# Recognizing a helix-and-strand site on a J domain-containing protein

A binder for this site must cover nonpolar side chains, accommodate the charged groups among them, and offer backbone hydrogen bonds to an exposed strand. The target is a J domain-containing protein from a Verrucomicrobiota bacterium, and the binder is an 89-residue miniprotein. All structures and outcomes here are computed, and none is measured in an assay.

Target sequence: MTDFFAGLRMPARPWLDPDAVKDIYVRLSEALHRQAGSQDELAVLNRAYQVLSNPATRVEHLLSLTGAASGTRRIDPVMGEVFGRVANCLREADLLLGEISVQNSALARALQLQRVHGLQGDLDNLVRELAAQEAQRLEALRELDQVWQHQPADAREALAQVALDLTFLQKWQGQIRERLLRMDEMMG

Starting binder: GDDDEAAYYRYIFELFVKLELRDYLLNYIEFNPIDPDDPIKEITKDEDGNVATATATFEKSGSTVTTTATLQKDGSIELTAEKKIKPLQ

Modelled complex:
Amino acid sequence: MTDFFAGLRMPARPWLDPDAVKDIYVRLSEALHRQAGSQDELAVLNRAYQVLSNPATRVEHLLSLTGAASGTRRIDPVMGEVFGRVANCLREADLLLGEISVQNSALARALQLQRVHGLQGDLDNLVRELAAQEAQRLEALRELDQVWQHQPADAREALAQVALDLTFLQKWQGQIRERLLRMDEMMG
Amino acid sequence: GDDDEAAYYRYIFELFVKLELRDYLLNYIEFNPIDPDDPIKEITKDEDGNVATATATFEKSGSTVTTTATLQKDGSIELTAEKKIKPLQ
């Protein structure tokens, strides 16, 4: 099992300063390029940075290294409700983008673009709500890092839950931002 | 009412299974790999009384990774994961 904390010469803990992670990654990457390092060595370094720069994957990796068994995790009803709204808006966006891309009528296209403008507002609101939920989990992560420093076993289950929530929140934000980008391109 | 709420939780659960359960399996495999090149093979559903359950399974050479989503009465979705390695012959 590869230890990405060791690979980036970082302490194995839930919270890491993102600037410190980036600075070390840049330094090690430059050293490998100067030494004509192999593609395999560069790939491992890049993977370590990818995992440790993201708090969700960092925590998942940390927990896998400590031998923590697969635990039960939950999507609570509030997160489920947010998910439902995200899923429905993404479905509407995909349908609308598909309809516009095949339109041959200027009038029909103009009417569909009016619908796109309204949906962009809804998606912007969802991104803000998801970012607020994410900020709450990042604050909880910082608190759990303090617990981890003293008694890791006391933080393990809560860290697993935070990592799960962050994984979904990050994914949903990315999906919404991708549709917003495509809609911006359609609006000109 | 309570029936409307249960139907809503069921609707959300079915969307989650359709859209998220496979990706949850892929994320689990990333940190608990069998073989990173193998495709996801199936998602199945099983229902039992007031609780609904769905699984996604990845299989290679007799070893499996299974993720399970279970709808609870309070509307939460419980997620579990299990890796089973085939014994050597």

The binder lays its first helix across the target's Phe83 and Phe168 and pairs its fourth strand with the target's Arg73 to Ile75. Each step makes substitutions in the template, the best binder so far.

## The helical face and the strand edge

Step 1 is F16Y+E20K. The binder's Phe16 rests on the target's Ile75, Phe83 and Phe168, while Glu20 lies against both rings, forms a salt bridge with Lys171 and hydrogen-bonds to Trp172. Predicted affinity is far lower, and no reliable pose emerges. Lysine may repel Lys171, and tyrosine may bury a hydroxyl, but their effects cannot be separated.

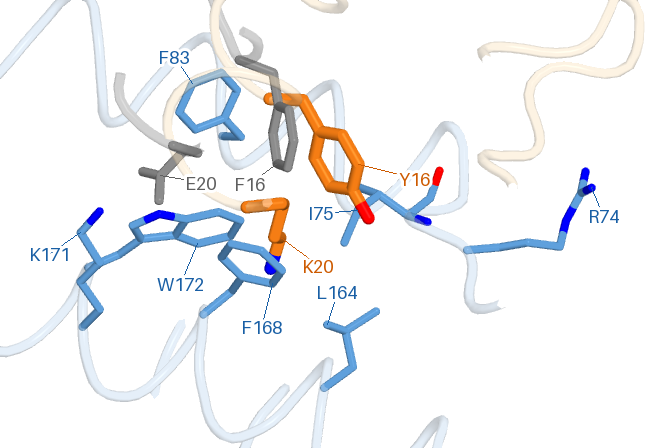
F16Y+E20K is overlaid on the template's pose near Ile75, Phe83, Phe168 and Lys171, with old side chains gray, new ones orange and target residues blue. Only one of the repeated predictions is pictured each time, with dashes for its possible hydrogen bonds; the description keeps to bonds found in a majority of the models.

Step 2, E20D+Y24W, shortens that same acid and enlarges Tyr24, which contacts the target's Leu164. The variant is predicted to bind much worse and cannot be placed with confidence. Aspartate could fall short of its partners, or tryptophan could crowd the interface.

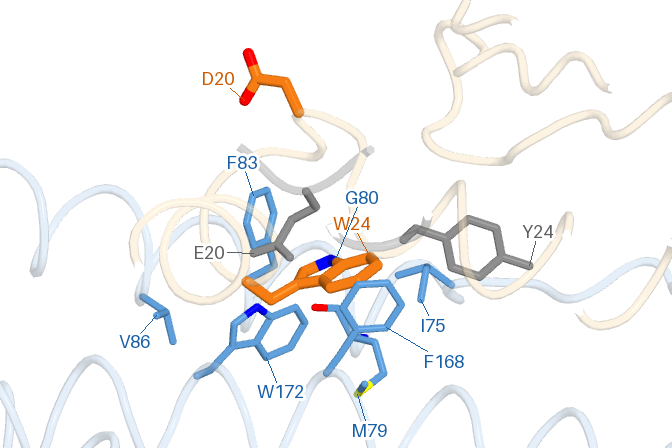
E20D+Y24W is overlaid on the template's pose near Phe83, Phe168 and Trp172.

In step 3, S76E replaces a strand serine that hydrogen-bonds to the target's Arg74. It comes out far behind in the prediction, with no dependable pose. Although an acid beside arginine looks attractive, this position may need a small side chain, or may tolerate no more charge near the target's Asp76.

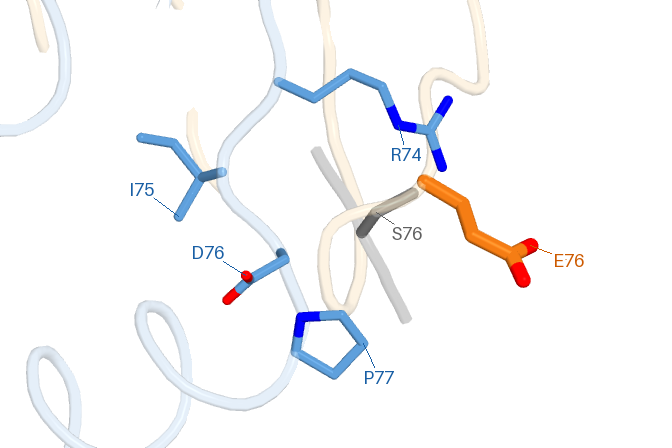
S76E is overlaid on the template's pose beside Arg74, Ile75, Asp76 and Pro77.

Step 4 combines A7E+E20D. Ala7 has no lasting target contact, whereas Glu20 engages Phe83, Phe168, Lys171 and Trp172. Predicted affinity is lower. Asp20 keeps the salt bridge, the hydrogen bond and the ring contacts but no longer packs against Lys171, and Glu7 stays clear of the target. Elsewhere, the binder's Tyr24 gains contact with Phe168, and its Glu30 loses the target's Arg47. Either substitution could carry the cost. Since a pose survives with Asp20, tryptophan becomes the likelier problem in step 2.

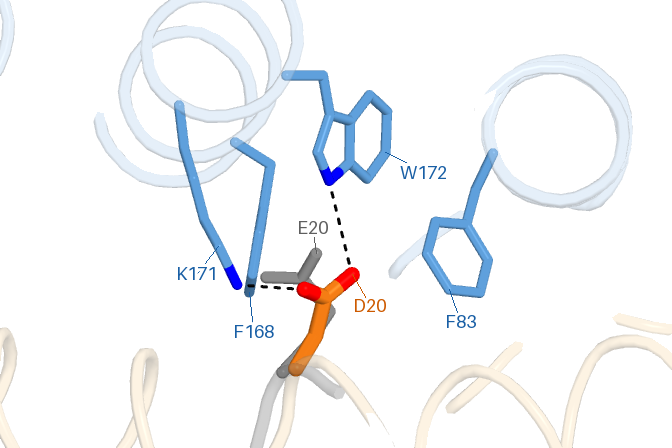
E20D is shown with Phe83, Phe168, Lys171 and Trp172.

## Positions outside the contact surface

Step 5, A6E, changes a residue in the first helix that makes no steady contact with the target. The variant is predicted to bind better and becomes the template. Glu6 makes no steady contact either, and Glu30 stops packing against the target's Arg47, so contacts do not explain the gain. An acid near a helix's amino terminus may stabilize the helix.

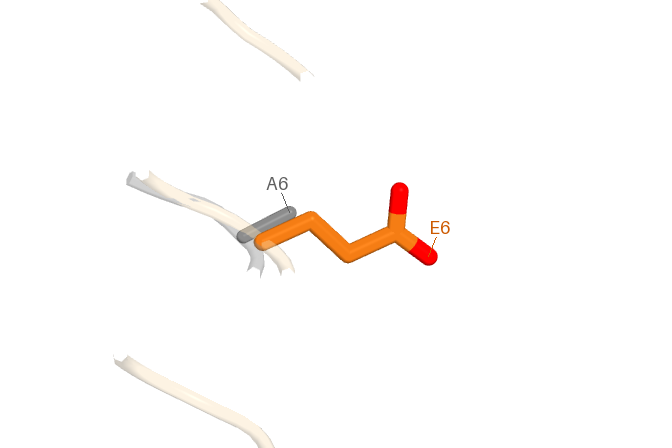
A6E is shown with no target residue close enough to draw.

Step 6, K83E, reverses the charge of the binder's Lys83, a fourth-strand residue with no regular target partner. It comes out behind in the prediction. Glu83 also finds no partner, while the binder's Phe31 loses contact with the target's Glu60 and His61. The effect is probably indirect, and extra negative charge is evidently not favored everywhere.

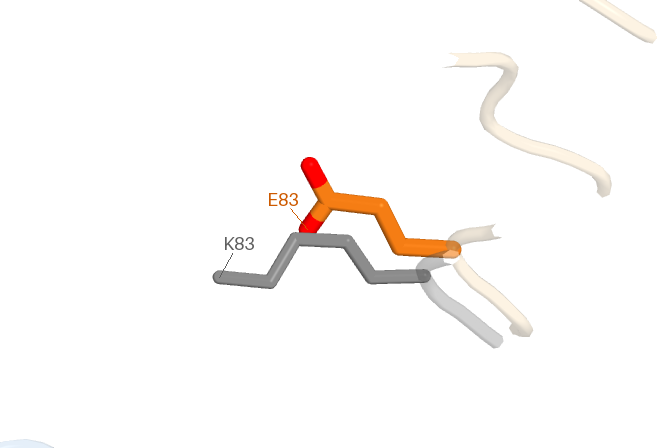
K83E is shown with no target residue within drawing range.

## The paired strand and the flanking helix contacts

Step 7 is Y8F+I77A. Tyr8 only grazes the target's Glu81, and Ile77 pairs through its backbone with the target's Ile75. The variant is predicted to bind far worse and has no trustworthy pose. Alanine could weaken the strand, though the lost hydroxyl at position 8 may also contribute.

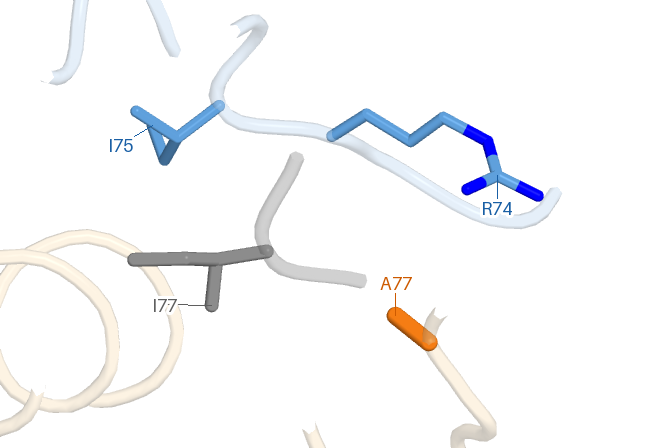
I77A is overlaid on the template's pose beside Arg74 and Ile75.

Step 8 makes I77L alone, at the residue whose backbone bonds to Ile75. Predicted affinity is much lower, and the placement is uncertain. Leucine could offer the same backbone bond, so the side chain's shape seems to matter. Isoleucine, branched next to the backbone, may better hold the strand in its pairing geometry.

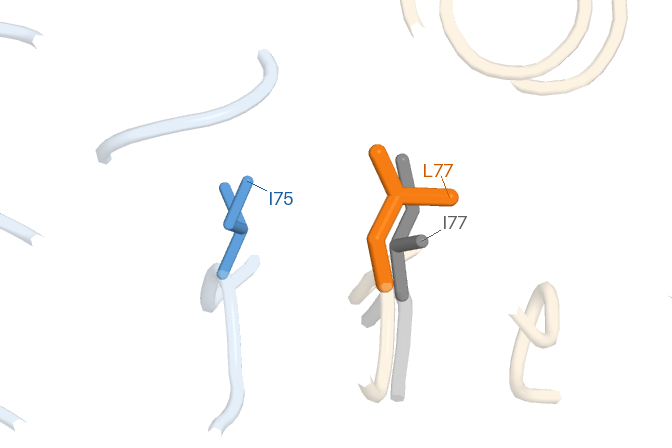
I77L is shown beside Ile75.

Step 9, Y8F+L19D, alters the tyrosine that brushes Glu81 and a leucine that lies on the target's Phe83. The pair falls far behind in the prediction, without a credible pose. Pressing a carboxylate against a nonpolar ring is a plausible cause, although L19D is not tested alone.

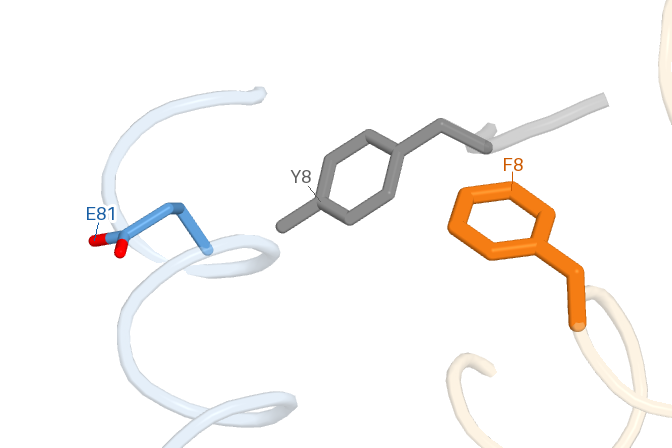
Y8F is overlaid on the template's pose near Glu81.

Step 10 brings F31T+I77Y. Phe31 covers the target's Thr57, Glu60 and His61, and Ile77 supplies the backbone link to Ile75. Binding is predicted to be much worse, and no convincing complex forms. Threonine would cover less surface, and tyrosine departs from isoleucine's shape, so either could be responsible.

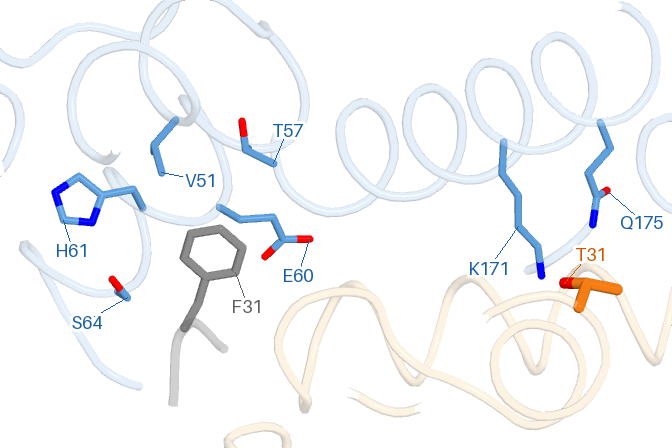
F31T is overlaid on the template's pose near Thr57, Glu60, His61 and Ser64.

In step 11, L79V shortens a strand residue that bonds through its backbone to the target's Arg73 and nestles against Ile75, Leu164 and Phe168. Predicted affinity is far lower. Val79 retains the backbone bond but loses all of that packing. Valine suits strands well, yet apparently cannot reach this nonpolar patch.

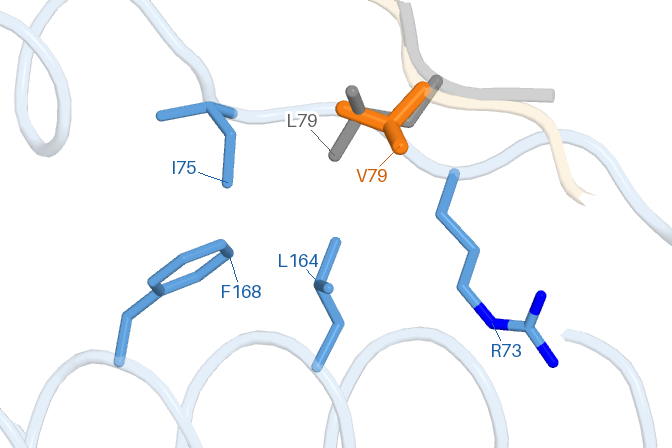
L79V is shown with Arg73, Ile75, Leu164 and Phe168.

## The outer surface and the rim

Step 12, R10Q+E47L, removes charges from the binder's first helix and first strand, at positions without steady target contacts. The variant comes out far ahead in the prediction and becomes the template. Neither new residue engages the target, leaving the gain unexplained by contacts. A better-organized binder fold is possible, and neither substitution can be credited separately.

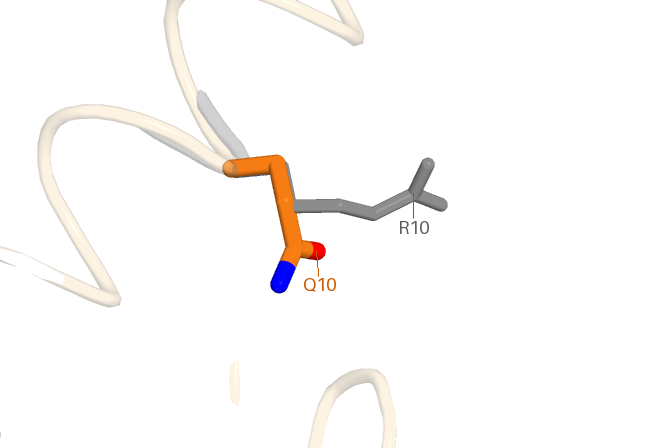
R10Q is shown with no target residue near enough to include.

Step 13 is Y11E+D74P. Tyr11 hydrogen-bonds to the target's Asn88, and the loop residue Asp74 makes only marginal contact with the target's Pro77. The variant is predicted to bind far worse, with its pose unresolved. Glutamate may miss Asn88, or proline may distort the loop leading into the paired strand.

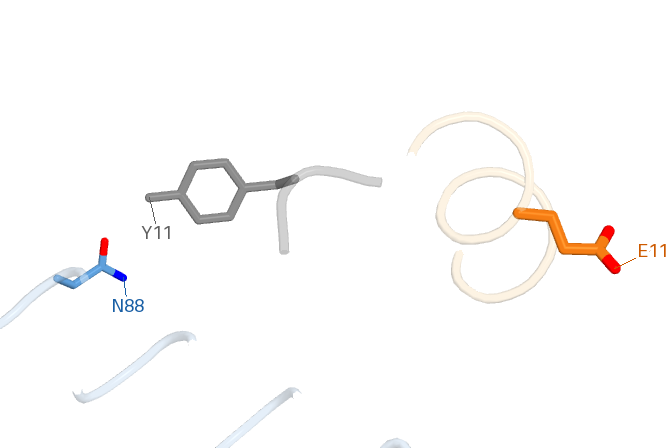
Y11E is overlaid on the template's pose beside Asn88.

## Aromatic positions on the first helix

Step 14, Y8M, replaces the tyrosine that skims the target's Glu81. Predicted affinity is about the same, and the template is kept. Met8 has no persistent contact. Tyrosine thus seems dispensable here, which casts more suspicion on I77A and L19D in steps 7 and 9, although Y8F is never isolated.

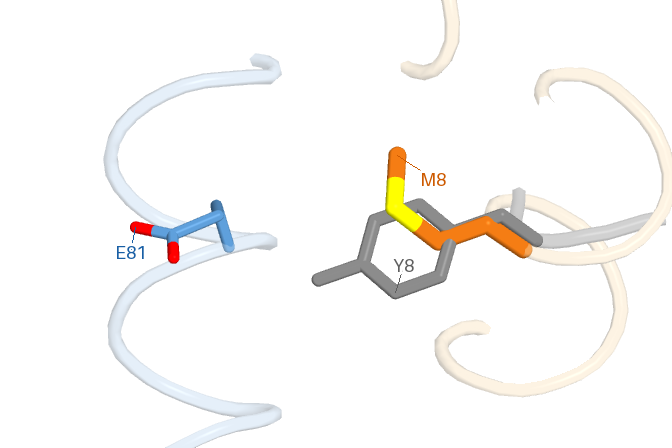
Y8M is shown near Glu81.

Step 15, F16L, removes the ring that sits on the target's Ile75, Phe83 and Phe168. It comes out roughly level in the prediction, so the template stands. Leu16 keeps Ile75 and Phe83 but loses Phe168, suggesting that nonpolar bulk matters more here than aromaticity.

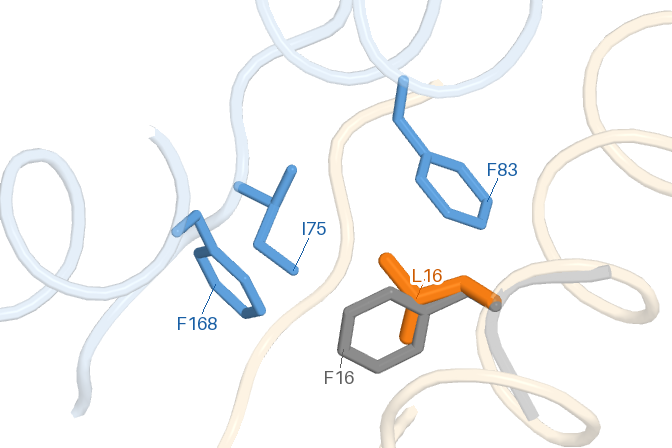
F16L is shown with Ile75, Phe83 and Phe168.

## What the site asks of a binder

The best design, from step 12, carries A6E+R10Q+E47L. It has a confidently modelled interface and is predicted to bind far better than the starting binder.

Final binder: GDDDEEAYYQYIFELFVKLELRDYLLNYIEFNPIDPDDPIKEITKDLDGNVATATATFEKSGSTVTTTATLQKDGSIELTAEKKIKPLQ

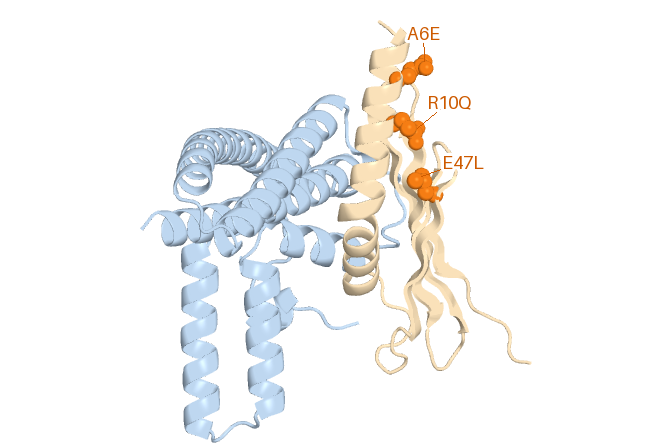
The final complex shows the target in pale blue, the binder in pale orange and the substituted side chains as orange spheres.

The predictions favor a nonpolar helical face over the target's Phe83, with the binder's Leu15, Leu19 and either phenylalanine or leucine at position 16. Beside it, Glu20 and Asp23 complement the target's Lys171. The favored strand pairs with the target's Arg73 and Ile75, using serine at 76, isoleucine at 77 and leucine at 79, the last long enough to reach Leu164. The binder's Tyr11, Tyr24 and Phe31 are worth retaining, though each is changed only alongside another residue.

The predictions argue against glutamate at binder positions 76 and 83, leucine at 77 and valine at 79. Less certainly, they disfavor an acid at 19, lysine at 20 and tryptophan at 24. Position 8 accepts methionine, and the predicted gains all come from substitutions outside the contact surface, with the central packing and strand pairing preserved.